Scientist: The target is an S1 motif domain-containing protein from Micrococcales: MDPDWIEHRRSDDRERVGWMKPVDDGFVAIDLLGRPRTGVVDWLHAEETLDALGIGYLADPYELRLESGDWLRVRIAEVSSASVRVKKDDWGDMSAPQIYYEVPFPVHEDLLRSLSRPDGR

The starting nanobody, numbered sequentially, is: QVQLVESGGGLVQAGGSLRLSCAASGFTFNNYIMGWYRQAPGKEREFVAAIWILRNTTYYADSVKGRFTISRDNAKNTVYLQMNSLKPEDTAVYYCAVRLLGSGGSQSSGTYWGQGTQVTVSS

In silico complex, binder last:
């Protein structure tokens, strides 16, 4: 993780919701997957964007690009500033094998992409 | 507790100048971002200018670049906004704001606000 990123936590529950990345003309809001969620904005706009996003997007369905080039339906299992662990989506089948993959942080869309609308644009 | 006290607002003719001050207290860190937002009636709050004290980096909204200058007094936790070539569109309540940054990132979330100072630019 870039050491210049400024951690942002919500004031009401102190939950980490992302970072502000300083750039020459302002800040970029960075979500928990390391993805930019704004262009260059002032710090308050970046904070408000992260507060509004929360962490709920981590529960969305995603696709992981396999070495074969195929896309596999996955769910996010764990996030950290070092990596993102995803699990093959078993649609709640308790008998399915538990298959996990590690994705480097920050996440790139060519490896892990959301099946939901990314930011409601 | 963090407190911000603005001063320097008032009534001025278009083309004129004002200097706003914001004195901050209630913290001991030298790593913070401090600056100004403004809000005119019926409009959303608008960013004006900010300075990241530790890095001495300044930021300006496009609408004020070249006309407004943010500066600081290193001996005090005080920032200034020199507003030149004022236009009626600059009429607003100007709010001082500060975001404290701790070592290794954030020690507290959110932004602290002053009570605001009115700037009115007449044509």
């Amino acid at each position: 993780m870039d050491p210049d990123w400024i951690e942002h936590r919500r004031s009401d529950d102190r939950e980490r919701v992302g970072w502000m990345k300083p750039v020459d003309d302002g800040f970029v809001a960075i979500d928990l997957l390391g993805r930019p969620r704004t262009g260059v904005v002032d710090w308050l706009h970046a904070e408000e964007t992260l507060d509004a996003l929360g962490i709920g997007y981590l529960a969305d369905p995603y696709e992981l690009r396999l070495e074969s080039g195929d896309w596999l339906r996955v769910r996010i299992a764990e996030v950290s500033s070092a990596s993102v662990r995803v699990k093959k989506d078993d649609w709640g089948d308790m008998s399915a094998p538990q298959i996990y993959y590690e994705v480097p942080f920050p996440v790139h869309e060519d490896l892990l992409r959301s099946l939901s609308r990314p930011d409601g644009r | 507790q963090v407190q911000l006290v603005e001063s320097g607002g008032g009534l001025v003719q278009a083309g004129g100048s004002l200097r706003l001050s914001c004195a901050a207290s209630g913290f001991t860190f030298n790593n913070y971002i401090m600056g100004w937002y403004r809000q005119a009636p019926g409009k959303e709050r608008e960013f004006v200018a900010a300075i990241w004290i530790l890095r001495n980096t300044t930021y300006y909204a496009d609408s004020v670049k070249g006309r407004f200058t943010i500066s600081r007094d290193n001996a005090k936790n005080t920032v200034y906004l020199q507003m030149n070539s004022l236009k009626p569109e600059d009429t607003a309540v100007y709010y001082c704001a500060v975001r404290l940054l701790g070592s290794g990132g954030s020690q507290s979330s959110g932004t602290y606000w002053g009570q605001g100072t009115q700037v009115t630019v007449s044509s």

Colleague: Every structure and every effect on binding here is computed, not measured.

Scientist: The first step swaps S to K at position 106 in the binder's CDR3, where the serine has no stable contact. Would that give me a better binder?

Colleague: No, an equivalent one is predicted. The lysine finds no lasting partner either, so the starting design remains the current lead.

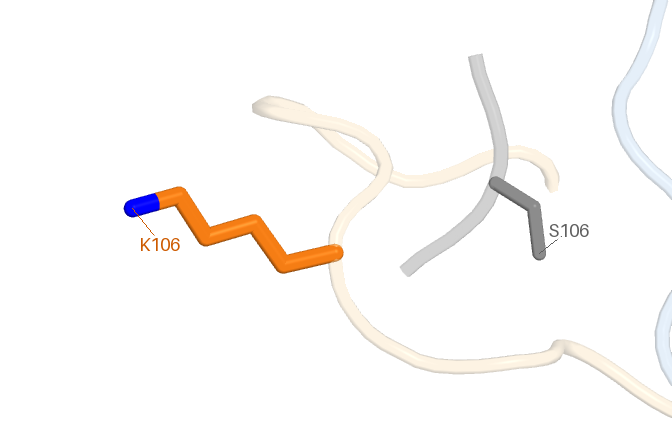
S to K at position 106, with no target residue close enough to draw; close-ups show old side chains gray, new ones orange and target residues blue. These views use one predicted model apiece and draw its polar contacts as dashes; a bond that most other predictions lack is treated as absent in the text.

Scientist: Take I to L at position 33, R to I at 99 and T to I at 111. In CDR1, I33 rests on target F27 and W43. In CDR3, R99 salt-bridges target E47, lies against W43 and hydrogen-bonds E7's backbone, while T111 hydrogen-bonds W43. Which way does binding move?

Colleague: Sharply downward in the prediction, with no reliable pose. Isoleucine side chains cannot make those polar bonds, a plausible cause, though no swap is isolated.

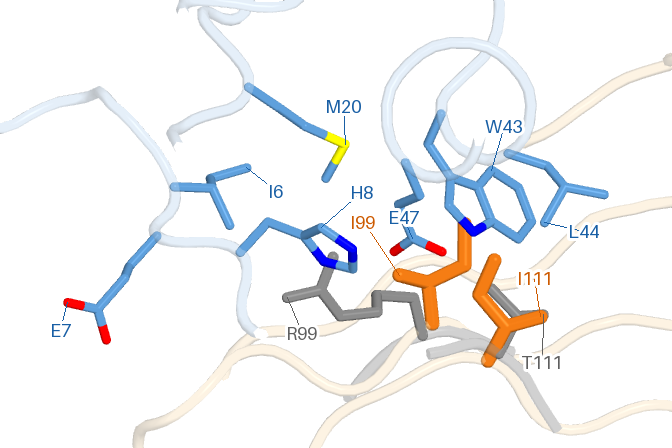
The isoleucines at 99 and 111, overlaid on the earlier pose near target E7, W43 and E47.

Scientist: In CDR2, W52 covers target I6, P22 and F27, R55 pairs with D4, and Y59 lies along D25, G26 and F27. What would you expect from W to M at position 52, R to H at 55 and Y to L at 59?

Colleague: Probably much weaker binding, and the placement becomes uncertain. Losing broad aromatic surfaces and a positive charge together may cost too much.

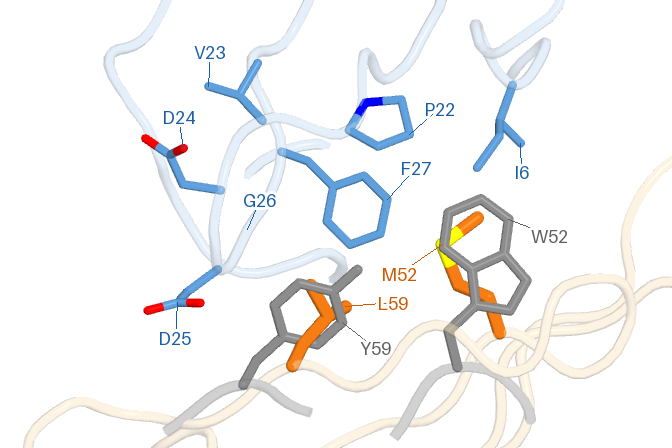
W to M at position 52 and Y to L at 59, near target I6, P22 and F27.

Scientist: Where does R to Y at position 99 stand, given the arginine's bonds to target E7 and E47?

Colleague: Far ahead in predicted binding, and it becomes the current lead. Y99 hydrogen-bonds target H8 and nestles against H8, M20, W43 and E47, while the binder's T111 gains a backbone hydrogen bond to E47. A ring with a polar tip seems to suit this partly hydrophobic patch better than a charge.

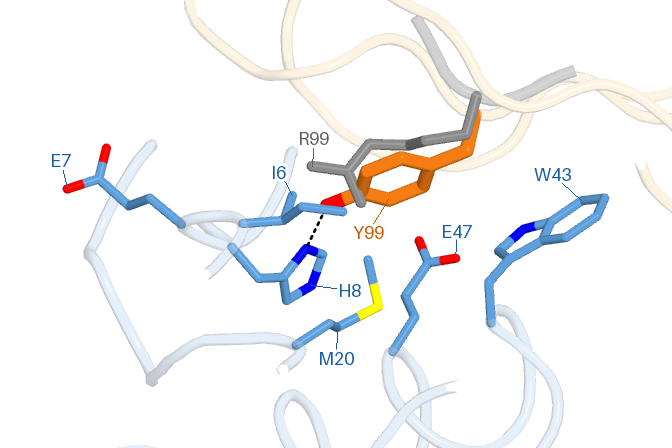
R to Y at position 99, among target H8, M20, W43 and E47.

Scientist: Would R to N at position 55, Y to H at 59 and Y to I at 99 improve it? Those residues hold target D4, the D25 to F27 stretch and the H8 patch, respectively.

Colleague: No, a far worse binder is predicted, without a dependable pose. The lost charge, smaller ring and missing hydrogen bond could all contribute.

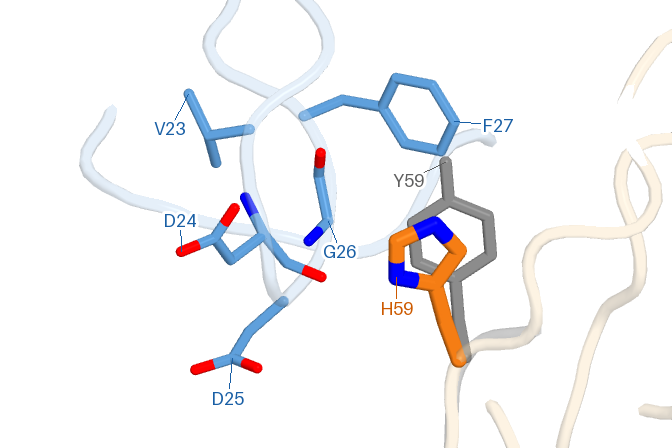
Y to H at position 59, overlaid on the earlier pose beside target D25, G26 and F27.

Scientist: Take Y to F at position 59, Y to L at 99 and S to G at 108. The tyrosines hold those same patches, and CDR3's S108 touches target S11. Which way does binding go?

Colleague: Steeply downward, as modelled. F59 keeps its neighbours, but L99 retains only target W43, and G108 loses S11. The binder's G105 gains a backbone bond to target E7, but its S109 lets go of R9, its T111 loses L44 and the backbone bond to E47, and its D62 nears the like-charged D25. I suspect the poorly filled space at 99, without proof.

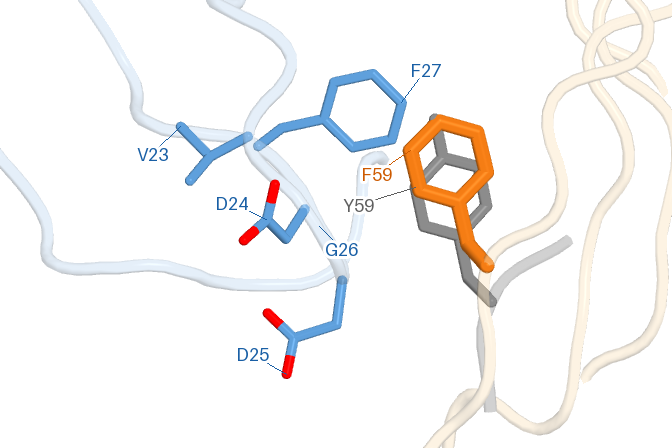
Y to F at position 59, beside target D25, G26 and F27.

Scientist: What would you expect from I to L at position 33, R to K at 55 and G to S at 102? I33 sits on target F27 and W43, R55 pairs with D4, and CDR3's G102 has no regular partner.

Colleague: Probably stronger binding, and all three swaps enter the current lead. L33 and K55 preserve the old contacts, and S102 hydrogen-bonds target E7. The binder's Y99 also reaches target I6, and its S106 backbone bonds to R14. Serine's added hydroxyl may help, but the credit cannot be divided.

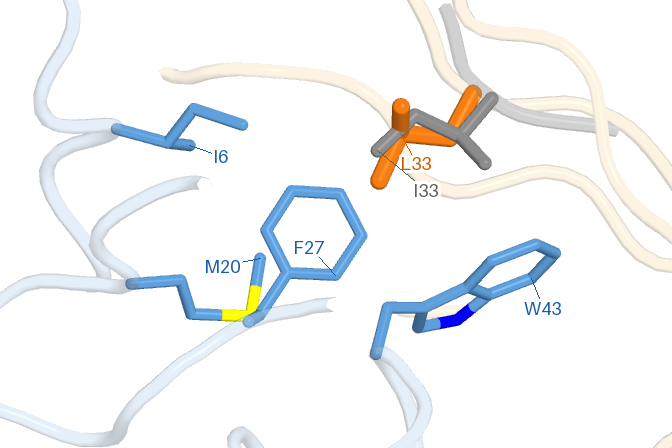
I to L at position 33, against target F27 and W43.

Scientist: The binder's T111 now hydrogen-bonds target W43 and E47 and touches L44. Where does T to V at position 111 stand?

Colleague: Far behind in the prediction, with no trustworthy pose. Valine has nearly threonine's shape but no hydroxyl, so side-chain hydrogen bonding likely matters here.

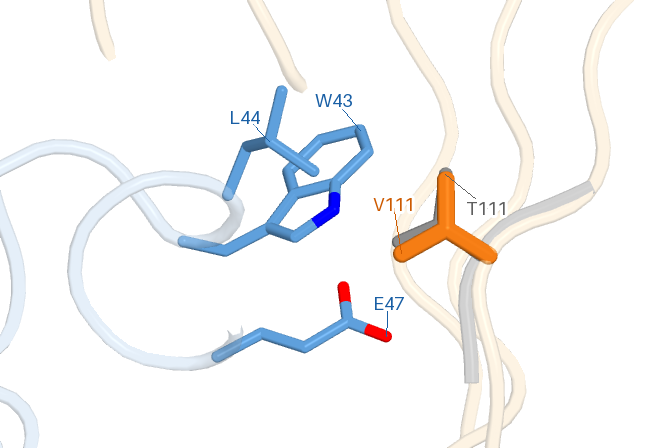
T to V at position 111, overlaid on the earlier pose near target W43, L44 and E47.

Scientist: Would Y to F at position 99 make a better binder? The tyrosine hydrogen-bonds target H8 and contacts I6, M20, W43 and E47.

Colleague: No, a far worse one is expected, and its position is unresolved. Only the hydroxyl is removed, suggesting that the ring needs its bond to H8.

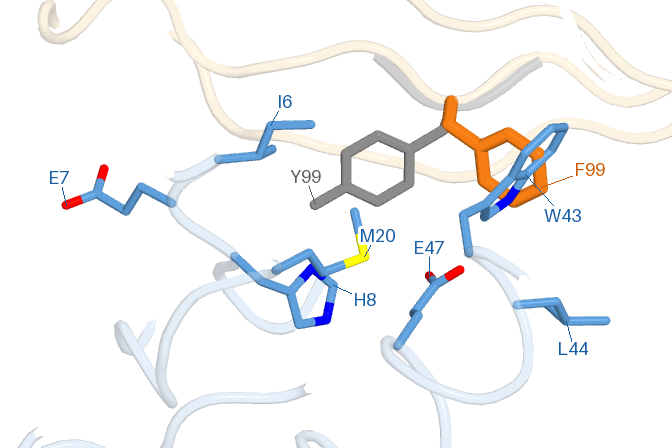
Y to F at position 99, overlaid on the earlier pose near target H8, M20 and W43.

Scientist: The binder's L33 leans on target F27 and W43. Which direction does binding take with L to R at position 33?

Colleague: Strongly downward, by prediction, with no settled arrangement. Burying a long, charged side chain against these rings is probably costly.

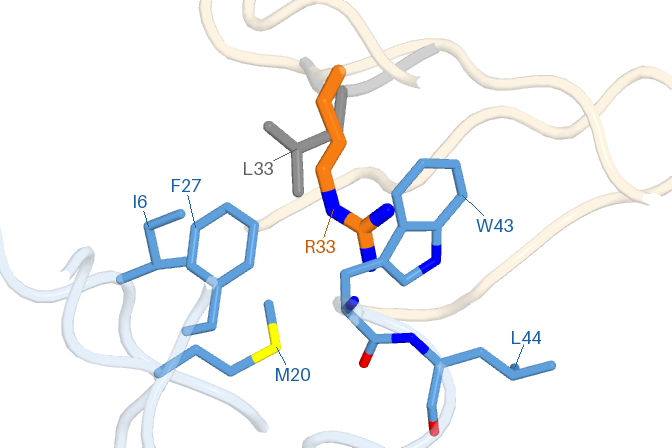
L to R at position 33, overlaid on the earlier pose near target F27 and W43.

Scientist: At the base of CDR3, A97 touches target W43. What should A to I at position 97 do?

Colleague: Probably weaken binding greatly; no convincing pose emerges. The branched side chain may crowd the space that W43 occupies.

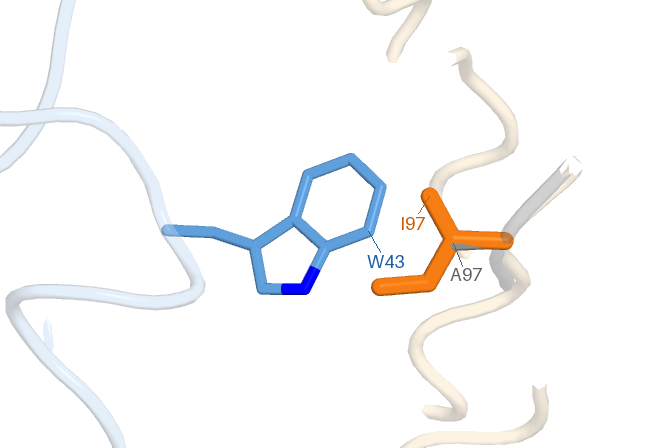
A to I at position 97, overlaid on the earlier pose beside target W43.

Scientist: Where do L to N at position 33, A to N at 97 and T to N at 111 leave us? All three old residues meet target W43.

Colleague: Far behind the current lead, as computed, with the docking uncertain. Polar amides may make a poor lining for the largely hydrophobic tryptophan.

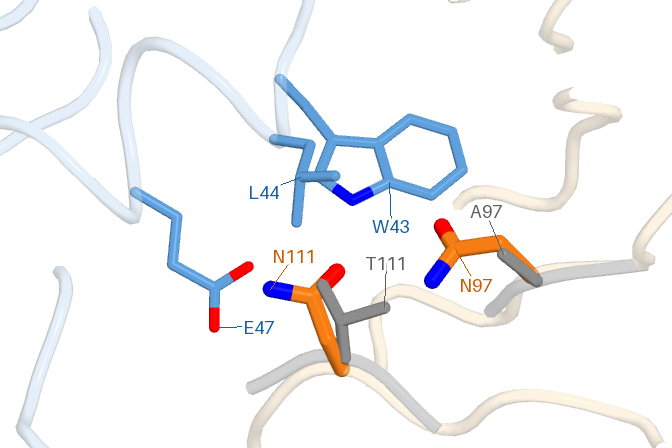
The asparagines at 97 and 111, overlaid on the earlier pose near target W43, L44 and E47.

Scientist: In CDR3, L101 rests on target I6. Would L to F at position 101 bind better?

Colleague: Yes, it is predicted to, and it becomes the current lead. F101 still meets I6, perhaps covering it more fully. The binder's S109 gains a hydrogen bond to target R14, while its S106 loses one and its T111 leaves L44, so the contacts alone don't settle why.

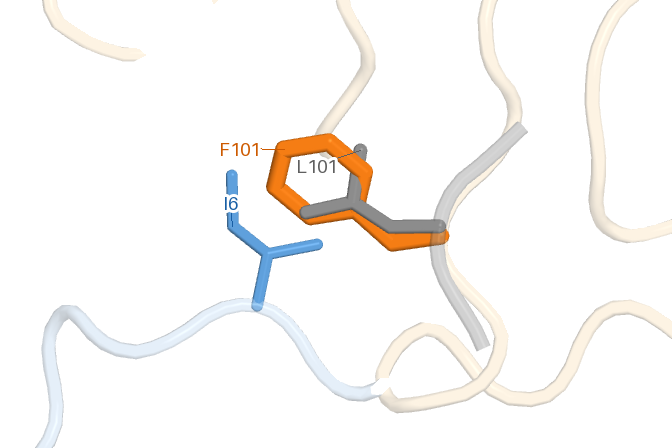
L to F at position 101, against target I6.

Scientist: Take Y to D at position 99, F to T at 101 and S to F at 102. The old residues engage target H8, I6 and E7, respectively. Which way does binding shift?

Colleague: Far downward in the model, with no firm placement. Aspartate puts negative charge near target E47, threonine offers I6 less surface, and phenylalanine cannot hydrogen-bond E7 through its side chain. Any could be responsible.

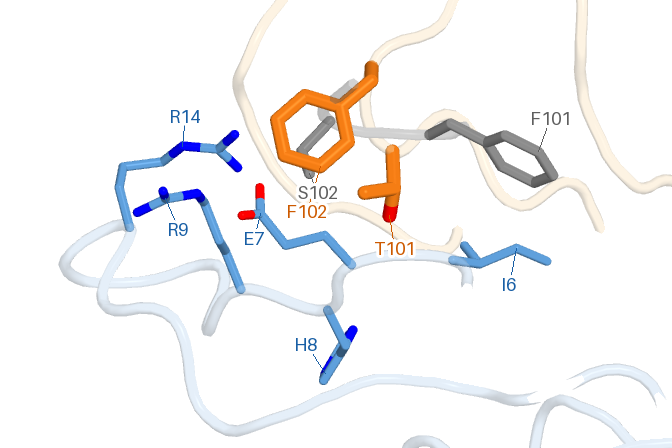
F to T at position 101 and S to F at 102, overlaid on the earlier pose near target I6 and E7.

Scientist: What do you expect from L to W at position 33, Y to M at 99 and T to S at 111, all neighbours of target W43?

Colleague: Probably much weaker binding, with no credible pose. Serine keeps a hydroxyl, but methionine loses tyrosine's, and tryptophan may be too bulky. The effects are inseparable.

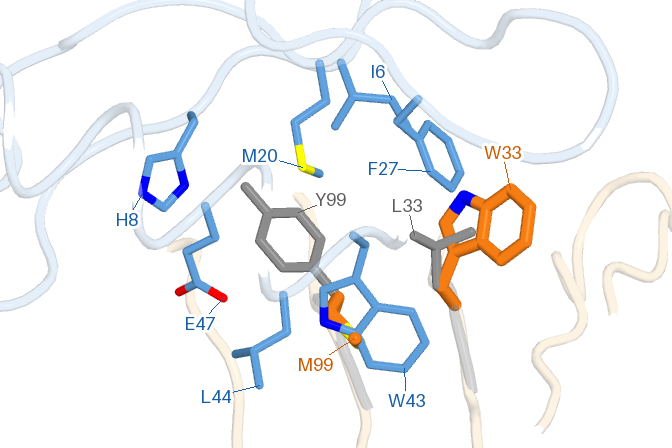
L to W at position 33 and Y to M at 99, overlaid on the earlier pose near target H8, F27 and W43.

Scientist: Where does the variant with L to W at position 33, A to R at 97 and S to Q at 106 stand? L33 and A97 flank target W43, and S106 just grazes R14.

Colleague: Far behind in predicted binding, and it cannot be placed reliably. Crowding around W43 seems likelier than trouble at the peripheral 106.

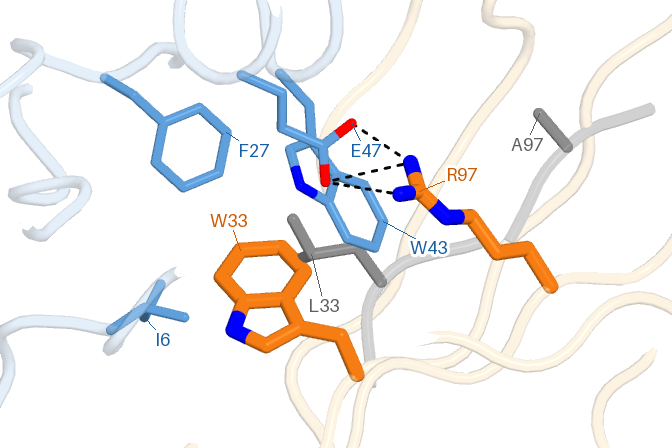
L to W at position 33 and A to R at 97, near target F27, W43 and E47.

Scientist: Would Y to V at position 59, F to L at 101 and G to A at 110 improve things? Y59 lines target D25 to F27, F101 covers I6, and CDR3's G110 brushes E47.

Colleague: No, a far worse binder is predicted, with an uncertain pose. Leucine at 101 is compatible with the earlier leads, so suspicion falls on the lost ring at 59 or the added methyl at 110.

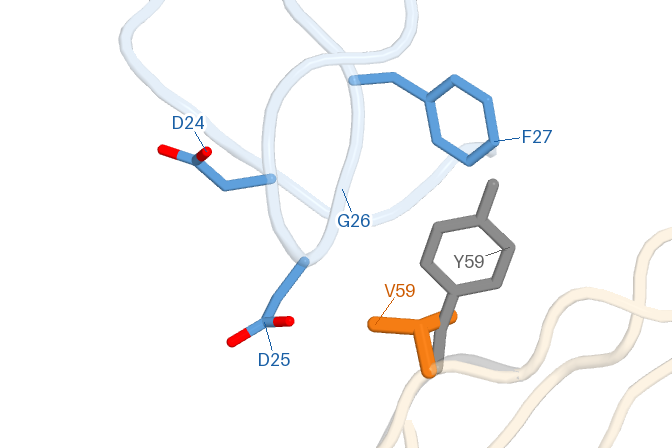
Y to V at position 59, overlaid on the earlier pose beside target D25, G26 and F27.

Scientist: Which design comes out best overall?

Colleague: The one carrying L33, K55, Y99, F101 and S102, with a confidently modelled interface and far better predicted binding than the start: QVQLVESGGGLVQAGGSLRLSCAASGFTFNNYLMGWYRQAPGKEREFVAAIWILKNTTYYADSVKGRFTISRDNAKNTVYLQMNSLKPEDTAVYYCAVYLFSSGGSQSSGTYWGQGTQVTVSS

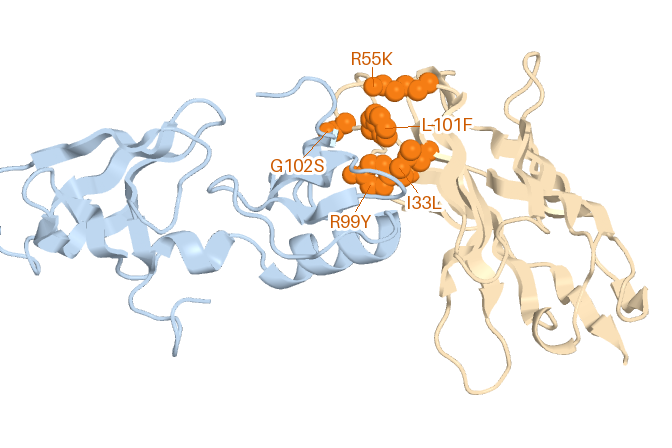
The final complex, target pale blue and binder pale orange, with side chains that differ from the start as orange spheres.

Scientist: What does this target want from a binder?

Colleague: The predictions favor a snug setting for target W43: leucine or isoleucine at binder position 33, alanine at 97, and hydroxyl-bearing tyrosine at 99 and threonine at 111. They also favor phenylalanine at 101 over target I6.

Less directly supported are aromatics at 52 and 59 around target F27, a positive charge at 55 for D4, and serine at 102 for E7. The framework's Y37, F47 and W113 hold target D42 to L44, and its K65 pairs with D25, though none is varied here.

Avoid charge at 33, bulk at 97, and removing the hydroxyl at 99 or 111, even when the replacement has almost the same shape.